The target is the terminase from Gammaproteobacteria.

Target sequence: MKPEHLALLRNKQWRLNNLYWITDKEGRPVRFKMTPEQSEYFDGIHNRNIILKARQLGFTTEVCIIQLDAAIFESAKCALIAHTLPDAKRLFREKIKYAYERLPDEIKAANPASNDSAGELVFSKGGSVTVSVSFRGGTLRYLHVSEFGKICAKQPEKAREIVTGAFEAV

Starting binder sequence: MKEEEIINIEIDLTNEQIQKMKKLLKNPEKAKKLVKKMMKNALKAFGMEDLPDDDEKFKISIKASEDTIIFSFSDDDENSKKKKRR

Computed backbone of the complex, before any changes:
Amino acid sequence: MKPEHLALLRNKQWRLNNLYWITDKEGRPVRFKMTPEQSEYFDGIHNRNIILKARQLGFTTEVCIIQLDAAIFESAKCALIAHTLPDAKRLFREKIKYAYERLPDEIKAANPASNDSAGELVFSKGGSVTVSVSFRGGTLRYLHVSEFGKICAKQPEKAREIVTGAFEAV
Amino acid sequence: MKEEEIINIEIDLTNEQIQKMKKLLKNPEKAKKLVKKMMKNALKAFGMEDLPDDDEKFKISIKASEDTIIFSFSDDDENSKKKKRR
Repeated sequence: MKPEHLALLRNKQWRLNNLYWITDKEGRPVRFKMTPEQSEYFDGIHNRNIILKARQLGFTTEVCIIQLDAAIFESAKCALIAHTLPDAKRLFREKIKYAYERLPDEIKAANPASNDSAGELVFSKGGSVTVSVSFRGGTLRYLHVSEFGKICAKQPEKAREIVTGAFEAV
Repeated sequence: MKEEEIINIEIDLTNEQIQKMKKLLKNPEKAKKLVKKMMKNALKAFGMEDLPDDDEKFKISIKASEDTIIFSFSDDDENSKKKKRR
């Protein structure tokens, strides 16, 4: 690895745009690079965010890559909640595991996975990424709740509290 | 401690619902009041620390595109303002 690339590994935005592989809509491997919309999201992230969207591809992929990067390079504990278990396992395999497996061997050797299951990667330096249908307990640095409207259809009490605040108060 | 925690709530809406929300953005203070309630409810549902009681301790940023609206909550106090430099 070239010395200038080692210095760039300290730069989170550079890592996000240069270090990870994903698949395109045809299943072909492509390098992850943030679109202008994804870059605007990344630049605007704060501690608390609500994302209202009509059907949009790419945000879930971006979140998966951000969480993997934080787990590896920041030792962050990260969770992504999906609305069904098959979707959670698919996101984990196709986004998080796919990108992790294609990282340079030097990076993987520096912080090996100590637990590598169907829905979780735990790294030796303490970071982790879990993709599941629910999460409770534990200290998290990143929590992302995907497709909350569909989760609400399955858990009406939580849905009513959140959606009612958004739409019935208007 | 809680300043390092990031929570994202992604809500899928129809295009009609997005346009309805965009009309609400013509009155940003009404929109901010609505999303403050949404965030408080979400934090309660996931057992996370609530927003500060004092509204002057945070602010809400709004970014909108064709089919997406993002509301972001950030701390806004005197120490944060004094450290805004290049």

All structures and binding effects described here are computational predictions, with no experimental measurement behind them.

## Variant 1

I7→L/L34→F/M39→F is predicted to bind worse than the starting design. Binder L7 and F39 retain their predecessors' contacts along the target's N47–I50 stretch, and F34 adds target F167, which binder L13 loses. These small shifts do not identify a cause.

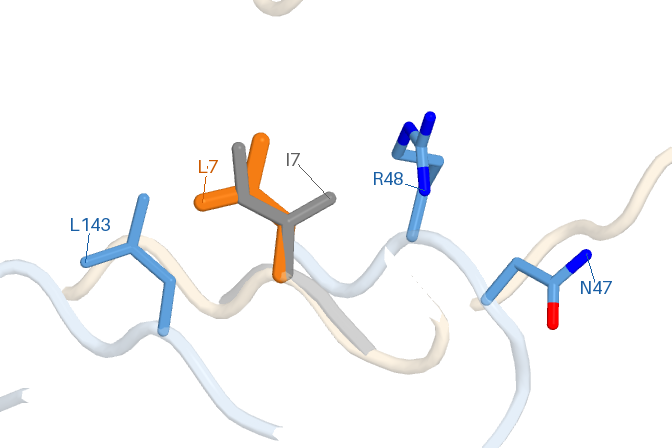
I7→L near target N47, R48 and L143, with the old side chain gray, the new one orange and target residues blue. Throughout, dashed lines are the polar contacts of just the one model drawn; only those that persist from model to model count as bonds in the text.

## Variant 2

Predicted affinity decreases with E3→Y/I9→V/L43→R. Binder position 3 stays peripheral, and V9 still meets target V145 and F148. R43 gives up the leucine's contact with target R48; charge repulsion is plausible, but the substitution is not isolated.

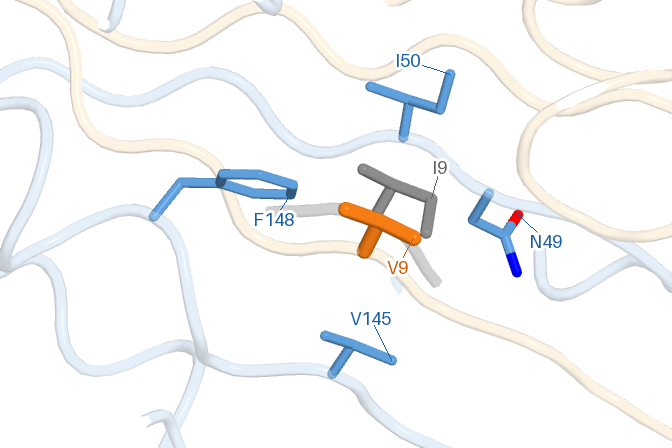
I9→V with target N49, I50, V145 and F148.

## Variant 3

E5→P/A42→Y/F71→H ranks worse. The binder shifts, with P5 reaching target V170 and the bulky Y42 meeting target F148, G149 and C152. H71 loses the backbone hydrogen bond to target I50 and the contact with L52, suggesting disrupted strand pairing.

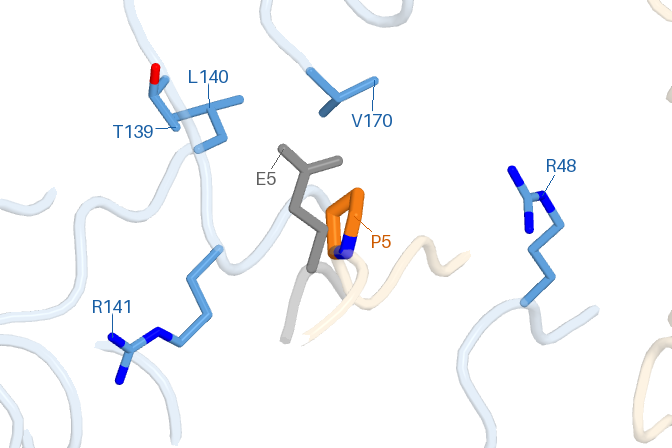
E5→P with target R48, R141 and V170.

## Variant 4

L13→F is predicted to be neutral. Either side chain in this binder loop rests against target L52 and F167, and the backbone bond to target K53 persists. The ring appears to fit without adding anything.

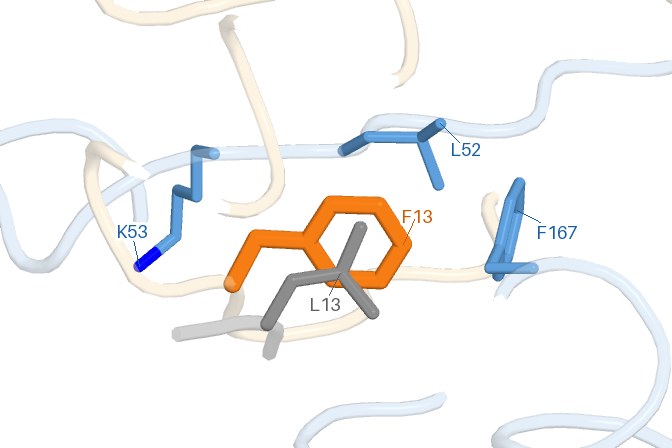
L13→F with target L52, K53 and F167.

## Variant 5

L24→A/L51→F/F73→T leaves the ranking essentially unchanged. Binder positions 24 and 51 had only marginal target contact. T73 loses the ring's contact with target R48 but keeps the backbone hydrogen bond, so the aromatic group seems dispensable here.

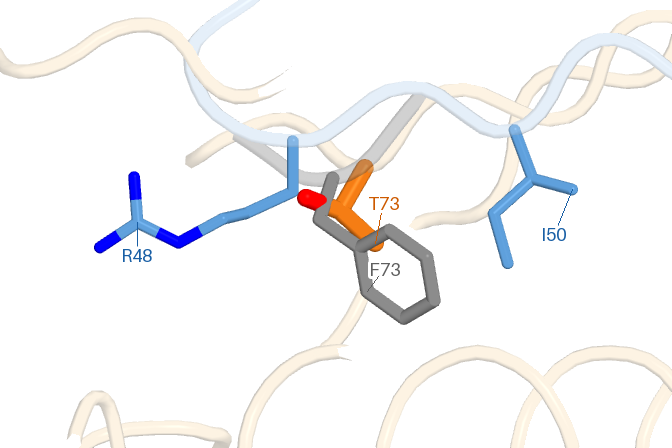
F73→T with target R48 and I50.

## Variant 6

Predicted affinity increases with I70→L, and this variant becomes the current lead. On the binder's third strand, leucine keeps the contact with target Y41 and trades I51 for G44. Binder E10 gains a backbone bond to target E147 and a contact with F59. Moving the side-chain branch away from the backbone may let the strands settle better.

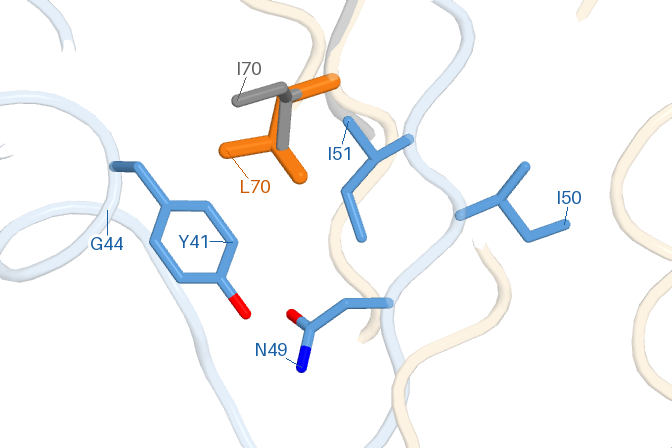
I70→L with target Y41, G44 and I51.

## Variant 7

E49→D is predicted to bind about as well as the current lead. The binder loop loses its backbone-mediated hydrogen bond to target R48, which apparently contributes little.

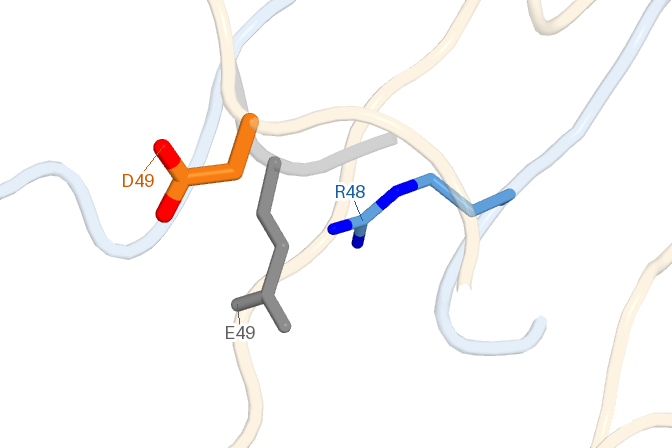
E49→D beside target R48.

## Variant 8

L34→F alone has no clear effect on predicted affinity. Both side chains reach target A166 from the binder's second helix, and the ring finds no further partner. This hints that the other substitutions drove the decline in variant 1, although the background differs.

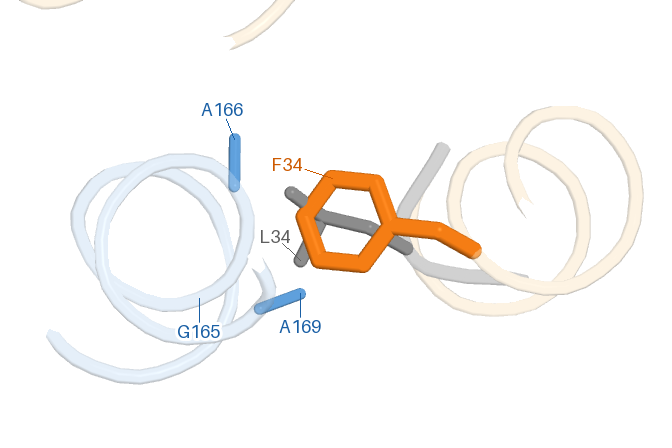
L34→F with target G165, A166 and A169.

## Variant 9

E10→D/M21→V/F73→Y is predicted to be deleterious. Binder V21 adds target F167, and Y73 adds a backbone bond to target N47. D10, however, loses the salt bridge to target K53 and hydrogen bonds to T60 and E147. Aspartate's shorter reach is a likely, though unisolated, cause.

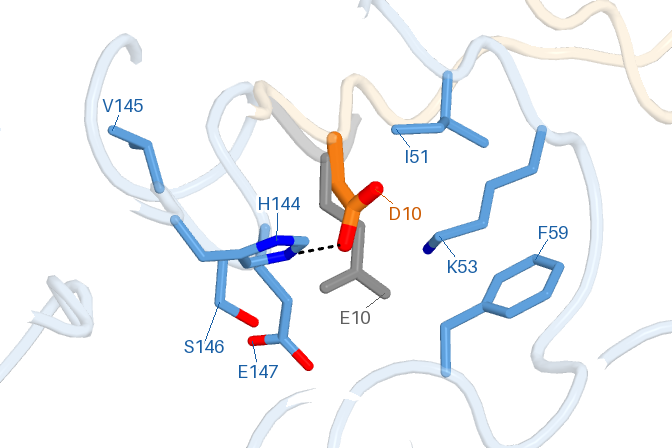
E10→D with target K53, F59, H144 and E147.

## Variant 10

With I6→A, predicted affinity decreases. Alanine on the binder's first strand keeps the backbone bonds to target R141 and L143 and still touches Y142, while binder E10 loses its bond to target T60. The contacts explain little; alanine may bury less surface and support the strand less well.

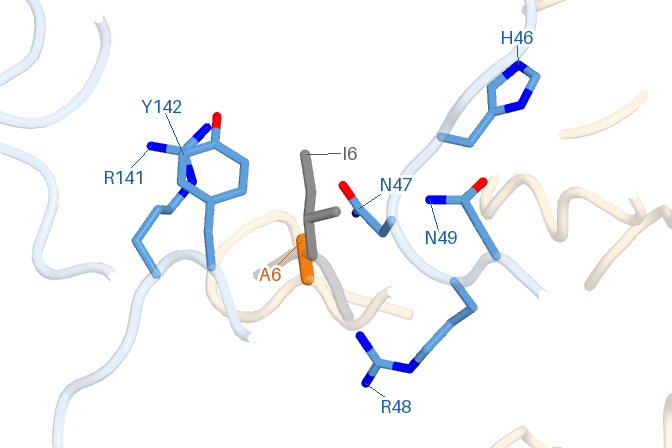
I6→A with target N47, R141 and Y142.

## Variant 11

N8→H/L13→I/M38→L is predicted to bind better and replaces the current lead, carrying L70 forward. Binder H8 keeps the hydrogen bond to target Y41, drops the one to N49, and now nestles among Y41, I45, V63 and H144. I13 retains target L52 but loses F167, and L38 moves from target I50 to I162. Fuller packing by the histidine ring is a plausible explanation, but the gain belongs to the combination.

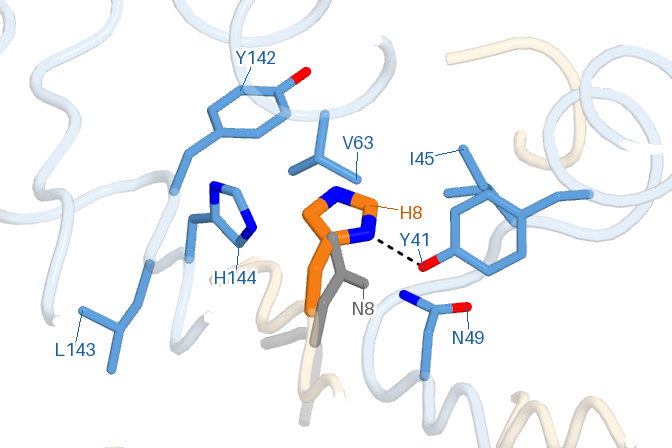
N8→H with target Y41, I45, V63 and H144.

## Variant 12

E4→K/I11→V/K63→N ranks level with the current lead. Binder V11 preserves the backbone pairing and the contacts with target L52 and F148. K4 gains a backbone-mediated bond to target R141, while N63 loses target E40; these changes may be minor or may cancel.

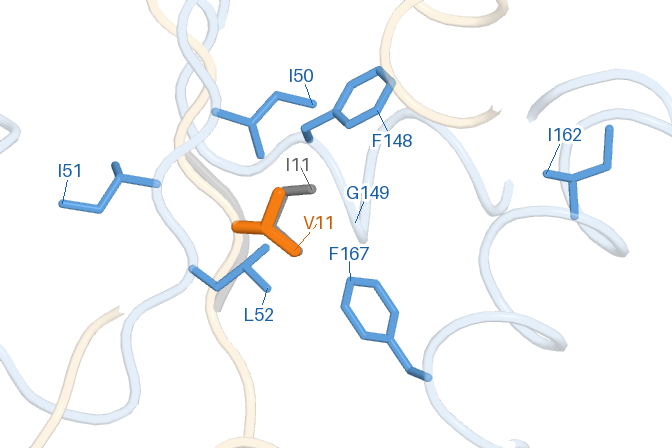
I11→V with target I51, L52 and F148.

## Variant 13

H8→T/K84→N/R85→Q is predicted to bind worse. Binder T8 still hydrogen-bonds to target Y41 but exchanges I45 and H144 for N49 and I51. Binder positions 84 and 85 have little or no target contact, making loss of the ring the likelier cause.

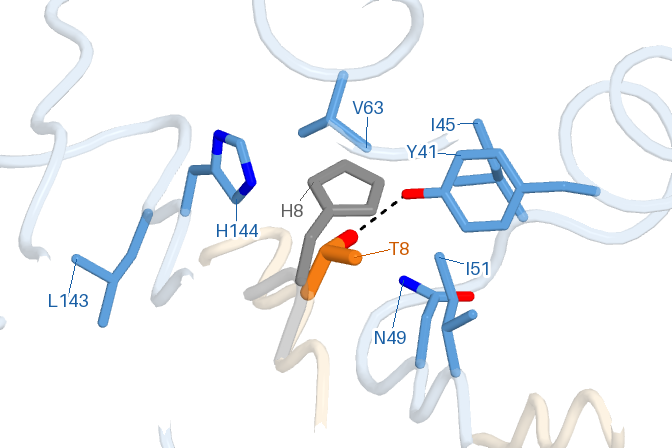
H8→T with target Y41, I45, N49, I51 and H144.

## Variant 14

On its own, R85→Q is predicted to be neutral. The arginine at the binder's tail only grazed target K12 and F42, and glutamine has no lasting partner. This substitution probably does not account for variant 13.

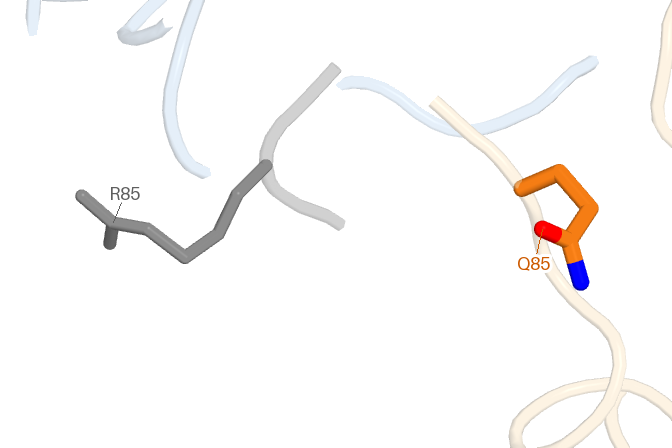
R85→Q, with the old binder overlaid on the new pose and no target residue near enough to draw.

## Variant 15

Predicted affinity holds steady with T68→F. The ring on the binder's third strand keeps target F59 and adds E37, I51 and K53, while neighboring binder residues D67 and L70 lose contact with target R55 and I51, respectively. The gains and losses may offset each other.

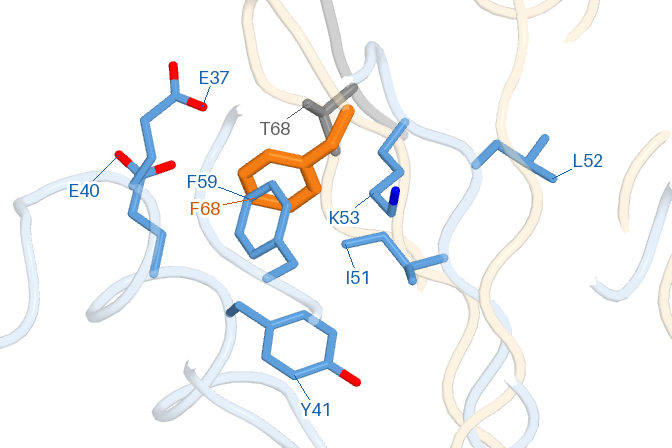
T68→F with target E37, I51, K53 and F59.

## Variant 16

I9→V/V35→K/D67→Q causes a large decrease in predicted affinity. Binder V9 keeps its backbone bonds but trades target I50 and F148 for V145. Q67 loses the salt bridge to target R55, and K35 puts a charge where valine lay near target I50. Any of these could contribute; I9→V also appears in variant 2, but never alone.

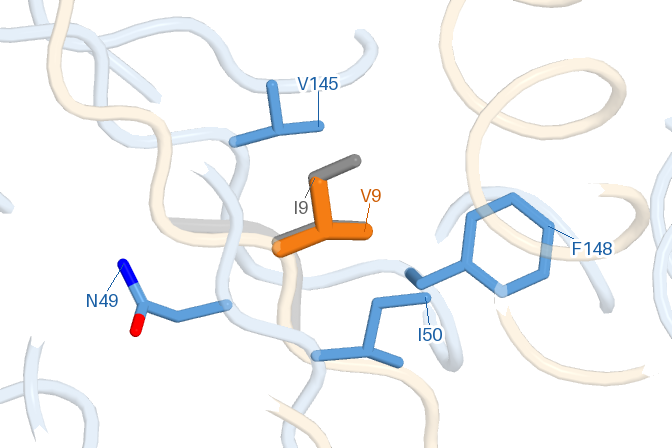
I9→V with target N49, I50, V145 and F148.

## Variant 17

H8→T/S74→T/K84→N ranks worse than the current lead. Binder T74 stays against target H46, and N84 gains a bond to the backbone of target I45. T8 again loses target I45 and H144. The repeat points toward histidine's value, although K84→N accompanies H8→T both times.

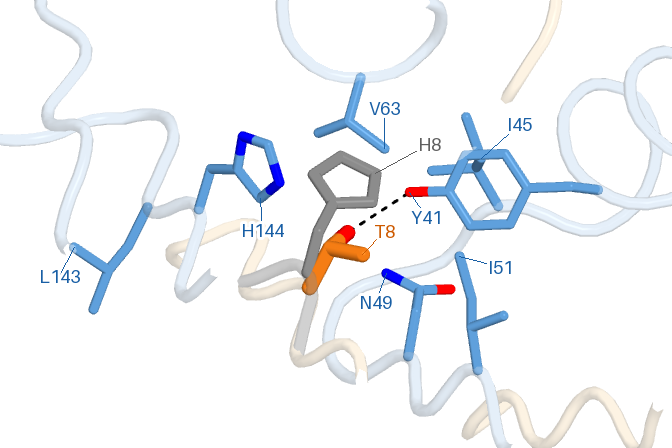
H8→T with target Y41, I45, V63 and H144.

## Variant 18

L24→I is predicted to be deleterious. Isoleucine on the binder's first helix keeps target V170 and adds F167, while binder K20 loses V170. The contacts offer no clear explanation. Since alanine was tolerated in variant 5, branching next to the helix backbone may be the problem.

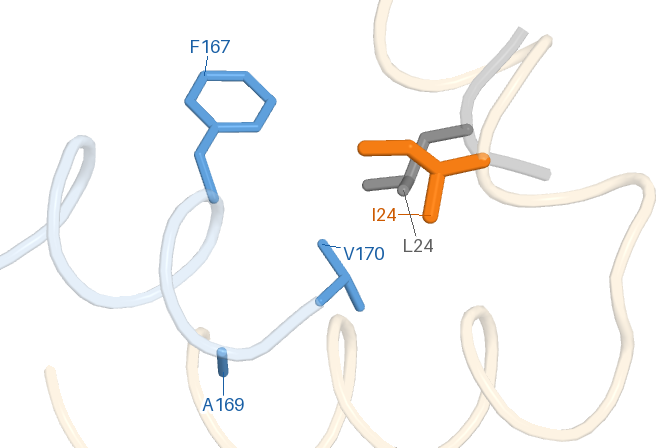
L24→I with target F167, A169 and V170.

## Final design

The best design is variant 11, which carries N8→H/L13→I/M38→L/I70→L. It ranks far better than the starting design, and its interface is predicted with confidence.

Final binder sequence: MKEEEIIHIEIDITNEQIQKMKKLLKNPEKAKKLVKKLMKNALKAFGMEDLPDDDEKFKISIKASEDTILFSFSDDDENSKKKKRR

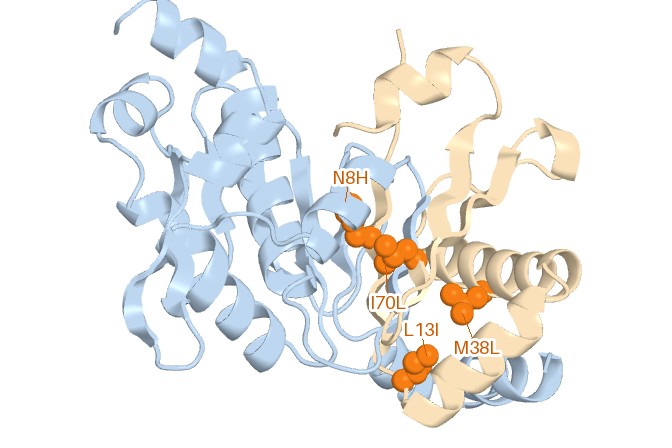
The final complex, with the target pale blue, the binder pale orange and side chains that differ from the start as orange spheres.

## What the predictions favor

The predictions favor a binder that pairs backbone to backbone with the target's strands. Binder residues 6–13 run between target N47–K53 and R141–F148, while binder residues 67–73 pair with target R48–A54.

On the first strand, the favored side chains are a large hydrophobic one at position 6 beside target Y142, histidine at 8 among target Y41, I45, V63 and H144, and glutamate at 10, long enough to reach target K53, T60 and H144. Hydrophobic residues at binder positions 9, 11 and 13 cover target I50, L52 and F148, with some latitude in size at 11 and 13.

On the third strand, leucine is preferred to isoleucine at binder position 70, next to target Y41. The best design also retains F71 against target I50 and L52, and D67 paired with target R55. Its helices supply nonpolar side chains, with L24 meeting target V170, L38 meeting I162, and F46 meeting L143, V145 and F148.

The clearest substitutions to avoid are I6→A and L24→I, each predicted to be deleterious alone. Combinations that shorten binder residues 8, 9 or 10, replace F71 or D67, or add positive charge at 35 or 43 also rank worse, though individual blame is uncertain. Larger aromatic side chains at binder positions 13, 34 and 68 bring no predicted benefit, even where they add contacts.